# Changing a minibinder against a hemerythrin domain-containing protein

The target is a hemerythrin domain-containing protein from an Ignavibacteria bacterium, or possibly one domain of it. Its site comprises two largely helical stretches and a short loop, mixing nonpolar side chains with polar and charged ones.

Target sequence: MTGTLTNLMKEHERALVQMTFLIDAASRIYKQGFSNEDMNVIRGSVDYIAADFHNHCENEERKIYPGLKSYVSDFSLQSFKDEHRQITQSLELLKQLMPGVNENPAYGGLALELKTKAREFAHLFSNHIQKENDCFYLMAKDILPQKTLTQIFKNWKQK

Starting binder: MTKEEYKEFRELVRELEKVVPNPKKLAIDAMLLAYGLPEQKEKYKKMSADEIAEDAKKIAEED

In silico complex, binder last:
């Protein structure tokens, strides 16, 4: 179980690091005022997550979740899928706020809104990833038959 | 997952083995339902295996 599940878990870890950069930069803008450097950090993190993590989620839904159907409820799998869409929507809202903050750097109301939405995204994102990590860990350690585990995670392909 | 969280999962499976035929499936569904909901997590920590099994049946029926 070391290769493809480990790679999947590393993709989660990298995405969480990007999330941390995002929320720290939004907090700095709100607390200390606008900086182009912090906005560039936010833009880089948003772009990374919007592209790389989106493909990751599509691969999970196509390659991992179908193999889990007999081992968790359809409700649980649908909840994971719904969370993927909520993450995408939350990230898009963040992206829509950024031009206004750039254009009105002295306006603290927009900076507060950006920070607030970044934290809402971070809560949703980290909760989803931790839930998946625990699910996949238990699947690999205690739940899936060895043949099923091998088949599901050997089919994992990055991006 | 922490060692303590894994131990709690194993204990839940062991208790569910007494009352349901598919204890691992119900245990993981219960864990996932409670995830990110601190109030729900505390609720499940206080519930007996029979109560958890009944709650998990409600979740499965919503499918």

The binder has 63 residues, and all higher residue numbers belong to the target. Every structure and outcome here is predicted by a model rather than observed in an experiment. Each step changes the reference, the best design so far, and is compared with it.

## Step 1: Leucine 12 and serine 48 to asparagine

Neither Leu12, in the binder's first helix, nor Ser48, in a loop, makes steady contact with the target. Computed binding goes up, and this design becomes the reference.

Asn48 grazes target Leu138, Lys141 and Asp142, while Asn12 has no steady partner. The binder shifts: Met1 leaves Asp134 and Tyr137, Lys25 gains Lys69 and Ser70, and Met31 gains Cys135. This repositioning may matter more than either asparagine's own contacts.

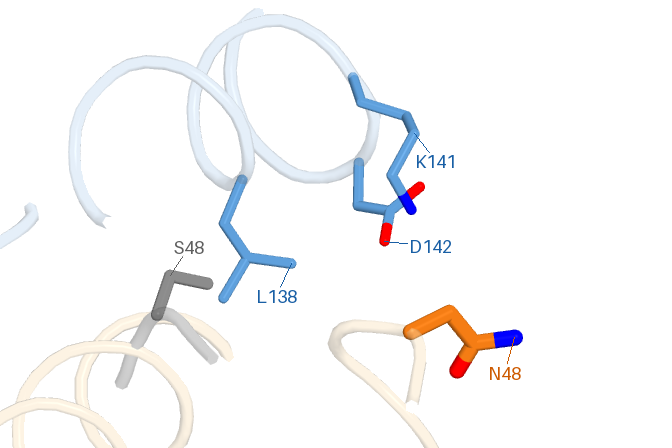
Serine 48 to asparagine, with the old binder overlaid on the new pose, shows the old side chain gray, the new orange, and target Leu138, Lys141 and Asp142 blue. The close-ups each come from a single predicted structure, whose polar contacts are dashed; the text counts only contacts that most of the models share.

## Step 2: Lysine 25 to phenylalanine, aspartate 29 to glycine, leucine 32 to methionine, alanine 49 to isoleucine

In helix 2, Lys25 lies along target residues 69–72, Asp29 hydrogen-bonds to Ser73 and Ser76, and Leu32 meets Phe80 and Lys131. Ala49, in helix 4, touches Asp142 and Ile143.

The variant ranks far lower, with no reliable placement, and is dropped. Glycine cannot make Asp29's side-chain hydrogen bonds and may loosen the helix.

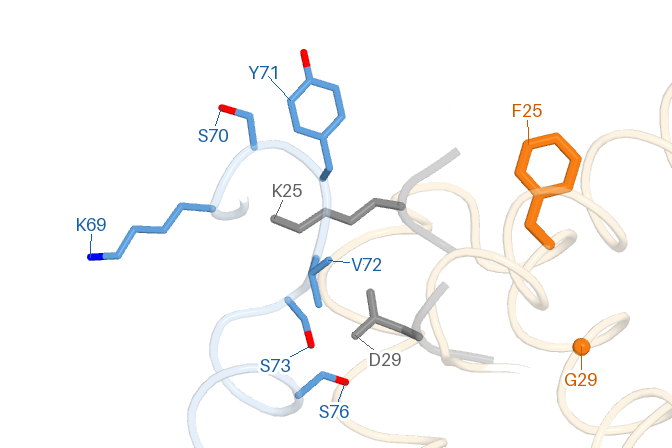
Lysine 25 to phenylalanine and aspartate 29 to glycine are overlaid on the earlier pose beside target Tyr71, Ser73 and Ser76.

## Step 3: Asparagine 22 to histidine, lysine 25 to arginine, leucine 32 to phenylalanine, tyrosine 35 to tryptophan

Loop residue Asn22 grazes Ser70, Lys25 follows the target loop, and Leu32 meets Phe80. Tyr35, in helix 2, hydrogen-bonds to Asp134 and the Gln130 backbone.

Computed binding falls sharply, leaving the complex uncertain and the reference unchanged. Larger rings may crowd the interface, and tryptophan lacks tyrosine's hydroxyl.

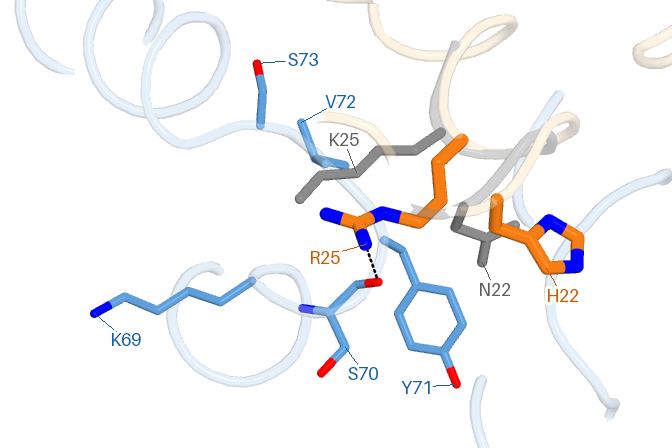
Lysine 25 to arginine and asparagine 22 to histidine appear with target residues 69–73.

## Step 4: Lysine 25 to tryptophan, methionine 47 to valine

Lys25 hydrogen-bonds to the target's Lys69 backbone, and loop residue Met47 brushes Leu138. The pair is computed to be strongly unfavorable and is discarded. No dependable pose emerges; tryptophan may be too bulky for the target loop.

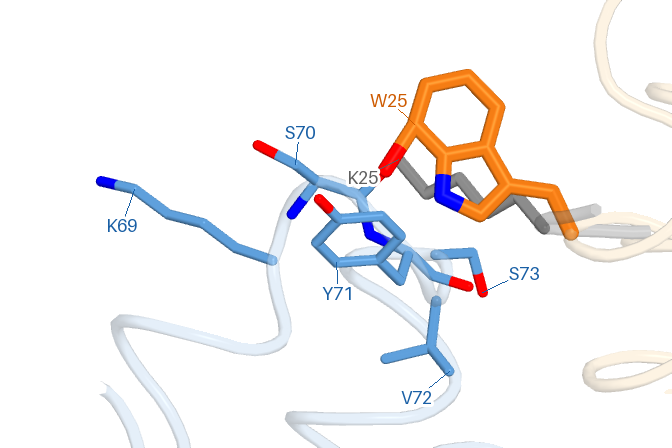
Lysine 25 to tryptophan is shown with target residues 69–73.

## Step 5: Methionine 31 to phenylalanine, tyrosine 35 to proline

Met31, in helix 2, rests against Asp134 and Cys135, and Tyr35 against Gln130 and Lys131. The design ranks far lower, without a credible pose, so the reference stays. Proline removes the tyrosine ring and probably distorts the helix.

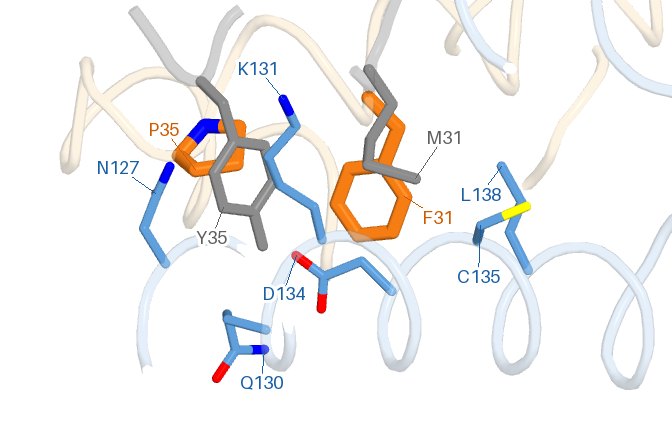
Tyrosine 35 to proline and methionine 31 to phenylalanine appear with target Gln130, Asp134 and Cys135.

## Step 6: Methionine 31 to phenylalanine, glycine 36 to glutamate, lysine 41 to arginine

Met31 touches Asp134 and Cys135, Gly36 in helix 2 has no steady partner, and Lys41 in helix 3 hydrogen-bonds to Gln130. Computed binding goes up, and all three changes carry forward.

Phe31 adds Leu138 to methionine's contacts. Glu36 forms a salt bridge with Lys131 and a hydrogen bond with Asn127, despite the like-charged Glu83 nearby. Arg41 only brushes Asn127. Added packing and charge pairing could both contribute. Since Phe31 is tolerated here, proline was the likelier problem in step 5.

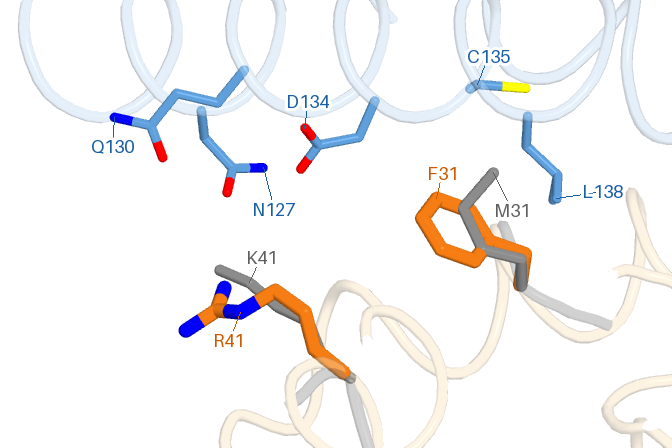
Methionine 31 to phenylalanine and lysine 41 to arginine appear with target Asn127, Cys135 and Leu138.

## Step 7: Arginine 10 to lysine, leucine 33 to phenylalanine, arginine 41 to lysine, asparagine 48 to threonine

Arg10 in helix 1 has no steady contact, Leu33 in helix 2 rests on Phe75, and Arg41 and Asn48 skim the target. The variant ranks far lower and is dropped.

The binder shifts, Phe33 has no steady partner, and Thr48 grazes Arg119. Ile28 loses Met139, and Tyr35 loses its Gln130 hydrogen bond, suggesting a poorer seat for helix 2.

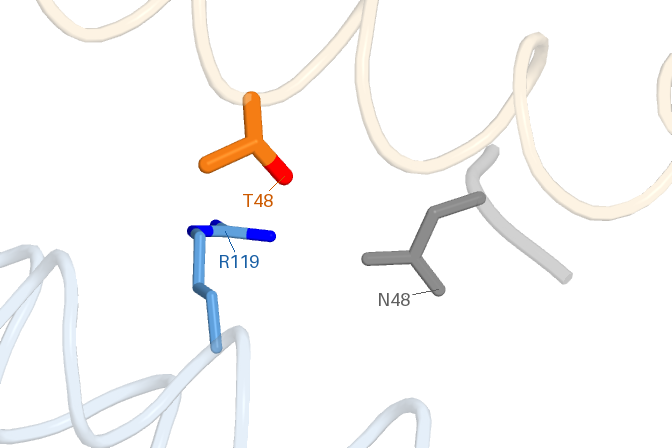
Asparagine 48 to threonine appears near target Arg119, with the old binder overlaid on the new pose.

## Step 8: Lysine 25 to arginine, arginine 41 to asparagine

Lys25 lies against Tyr71 and Val72, while Arg41 brushes Asn127. Computed binding goes down, and the reference holds. Arg25 keeps only Tyr71, and Asn41 has no steady contact. Losing Val72 may contribute: preserving charge need not preserve packing.

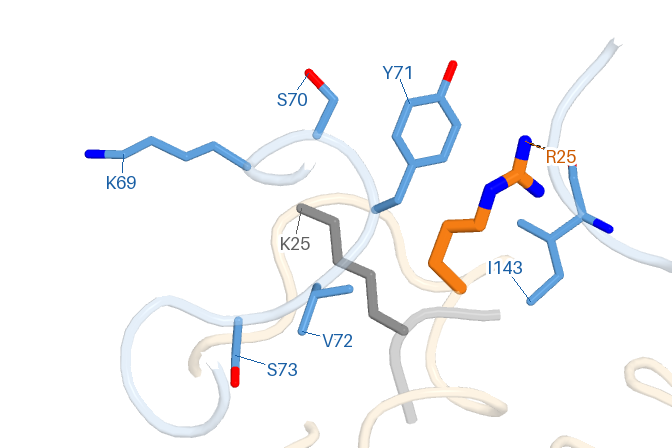
Lysine 25 to arginine is shown with target Tyr71 and Val72.

## Step 9: Leucine 32 to proline, tyrosine 35 to asparagine

Leu32 sits among Ser76, Phe80, Lys131 and Cys135, and Tyr35 spans Gln130, Lys131 and Asp134. These changes are computed to be highly unfavorable and are discarded. Placement is uncertain; proline probably disrupts helix 2, and asparagine lacks tyrosine's reach.

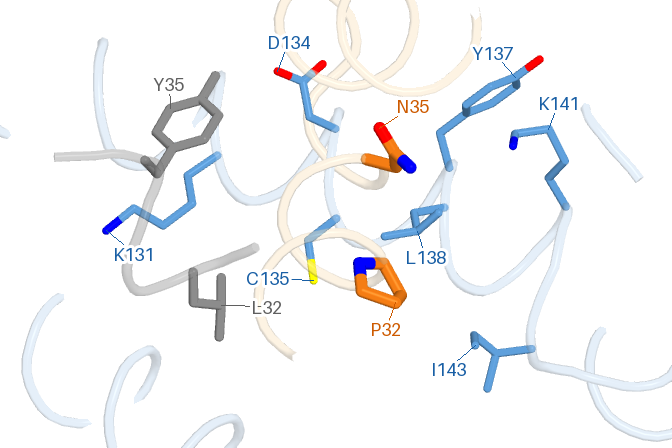
Tyrosine 35 to asparagine and leucine 32 to proline are overlaid on the earlier pose near target Lys131, Asp134 and Cys135.

## Step 10: Isoleucine 28 to tryptophan, tyrosine 35 to glutamate

Ile28, in helix 2, nestles among Val72, Cys135, Leu138, Met139 and Ile143, while Tyr35 hydrogen-bonds to Asp134. Computed binding drops steeply, with no reliable complex, and the reference remains. Tryptophan may overfill the nonpolar patch, and glutamate may repel Asp134.

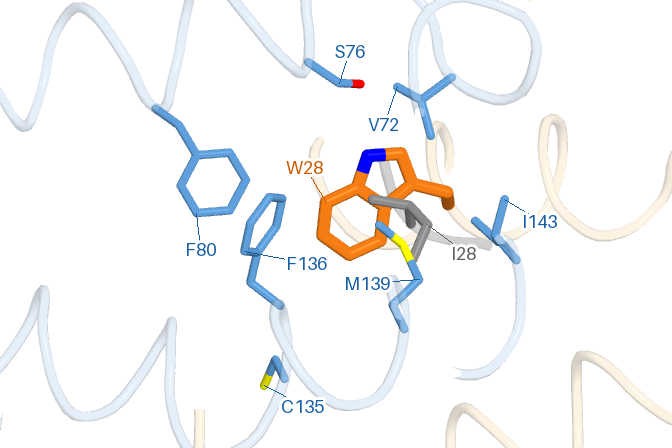
Isoleucine 28 to tryptophan appears with target Val72, Cys135, Met139 and Ile143.

## Step 11: Leucine 32 to tyrosine, leucine 33 to valine, lysine 45 to methionine, methionine 47 to leucine

Leu32 meets Phe80, Leu33 meets Phe75, Lys45 in helix 3 forms a salt bridge with Asp134, and Met47 grazes Lys141. The variant ranks far lower, lacks a dependable pose and is dropped. Crowding at 32 and the lost charge at 45 are plausible causes.

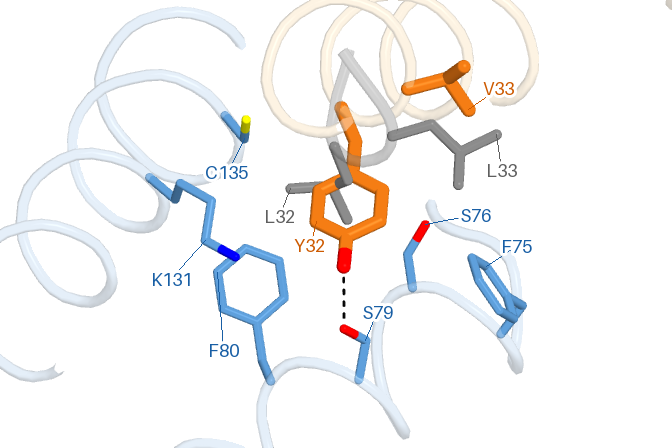
Leucine 32 to tyrosine and leucine 33 to valine appear with target Phe75 and Phe80.

## Step 12: Phenylalanine 31 to histidine, leucine 32 to isoleucine, arginine 41 to glutamate

Phe31 covers Leu138, Leu32 touches Phe80, and Arg41 skims Asn127. Computed binding goes far down, and the reference stays. With no trustworthy pose, histidine's polarity and isoleucine's branching near the backbone are only candidate explanations.

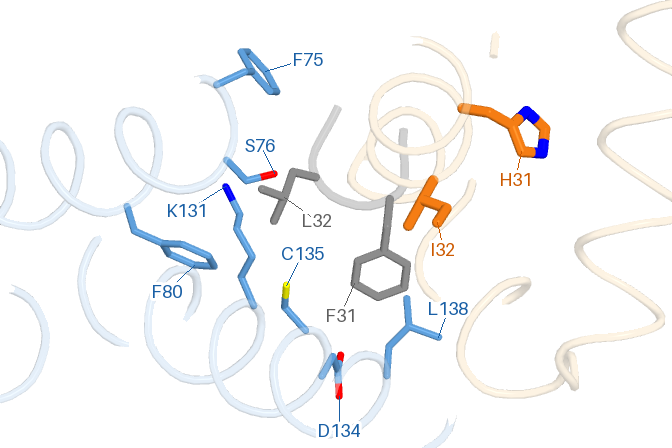
Leucine 32 to isoleucine and phenylalanine 31 to histidine are overlaid on the earlier pose near target Phe80 and Leu138.

## Step 13: Valine 20 to threonine, asparagine 22 to aspartate, lysine 25 to methionine, lysine 43 to glutamate

Loop residue Val20 touches Ser73, and Lys25 touches Tyr71 and Val72. Asn22 and helix 3's Lys43 have no steady partners. This design ranks higher and becomes the reference.

Met25 covers Ser70, Tyr71 and Val72, and Lys24 gains a hydrogen bond to the Asp142 backbone. Thr20 only grazes Ser73, while Asp22 and Glu43 remain free. A flexible, uncharged chain may suit the target loop, though its contribution is not isolated.

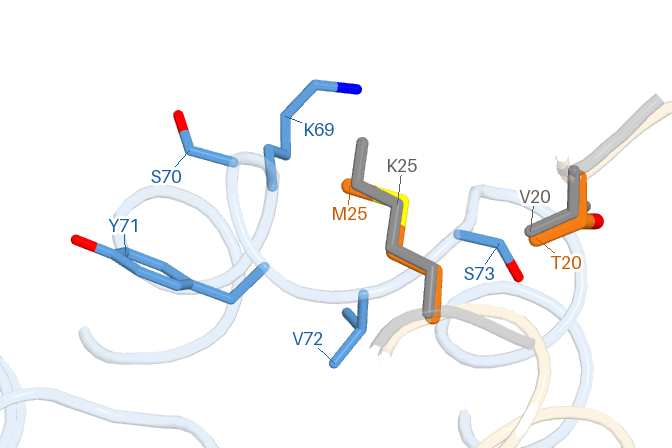
Lysine 25 to methionine and valine 20 to threonine appear with target residues 69–73.

## Step 14: Leucine 32 to histidine, tyrosine 35 to leucine

Leu32 contacts Phe80 and Cys135, and Tyr35 hydrogen-bonds to Gln130 and Asp134. The pair is computed to be strongly unfavorable, gives no convincing placement and is discarded. Histidine may be too polar, and leucine cannot replace tyrosine's hydrogen bonds.

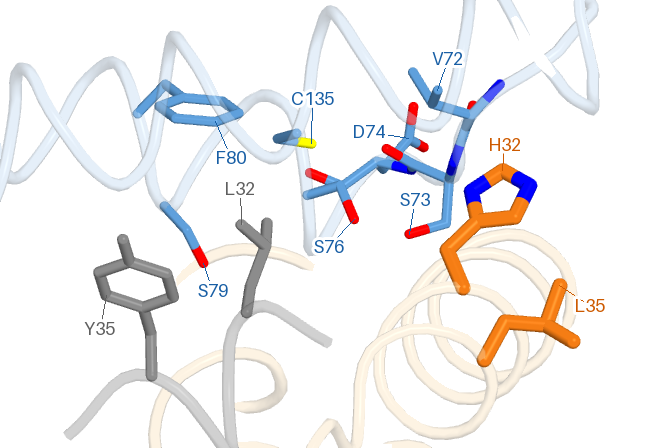
Leucine 32 to histidine and tyrosine 35 to leucine are overlaid on the earlier pose near target Ser76, Phe80 and Cys135.

## Step 15: Methionine 25 to leucine, tyrosine 35 to isoleucine, glutamate 36 to arginine, alanine 49 to leucine

Met25 lines the target loop, Tyr35 engages Asp134, Glu36 pairs with Lys131, and Ala49 abuts Asp142. The variant ranks far lower, cannot be placed reliably and is dropped. Lost tyrosine hydrogen bonds and repulsion between Arg36 and Lys131 could both contribute.

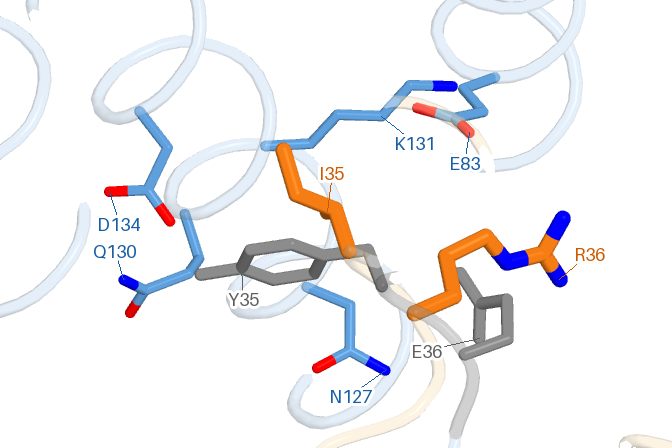
Tyrosine 35 to isoleucine and glutamate 36 to arginine appear with target Glu83, Lys131 and Asp134.

## Step 16: Leucine 16 to glycine, leucine 32 to alanine, tyrosine 35 to histidine, methionine 47 to glutamate

Leu16 in helix 1 touches Phe75, Leu32 meets Phe80, Tyr35 engages Asp134, and Met47 brushes Leu138 and Lys141. Computed binding falls steeply, the pose is uncertain, and the reference stands. The smaller side chains probably give up packing.

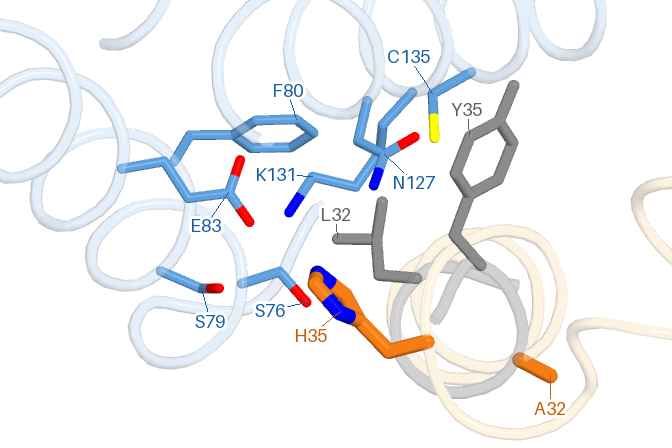
Tyrosine 35 to histidine and leucine 32 to alanine appear with target Phe80, Lys131 and Cys135.

## The resulting design

The best design comes from step 13 and includes the changes from steps 1 and 6. It ranks far higher than the start, with a confidently predicted interface.

Final binder: MTKEEYKEFRENVRELEKVTPDPKMLAIDAFLLAYELPEQREEYKKMNADEIAEDAKKIAEED

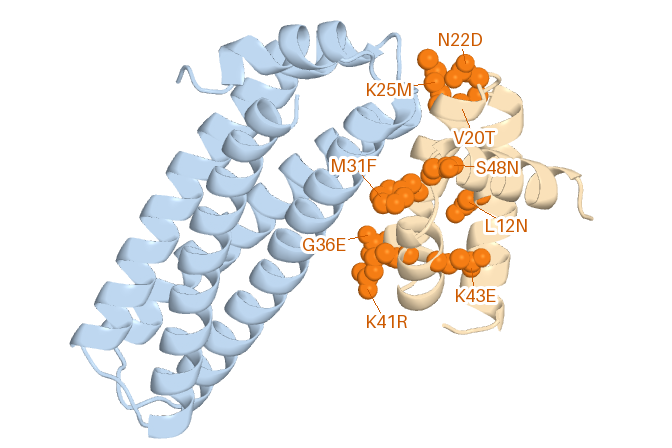
The final complex shows the target pale blue, the binder pale orange, and side chains differing from the start as orange spheres.

## What this target wants

The predictions favor an interface carried by binder helix 2. Aliphatic Ile28 and Leu32, with aromatic Phe31, cover the target's nonpolar surface around Phe80, Cys135 and Leu138. Tyr35 supplies both a ring and hydrogen bonds, flexible Met25 follows the target loop, and Leu16 and Leu33 cover Phe75.

Polar partners surround this core: Asp29 for Ser73 and Ser76, Glu36 for Lys131, and Lys45 for Asp134. Lys24 and the backbone of Ala49 hydrogen-bond to Asp142.

The predictions disfavor every tested design that replaces Leu32 or Tyr35, as well as those with large rings at 25 or 28 or a new proline or glycine in helix 2. Because changes always come in groups, these preferences for individual positions remain inferences.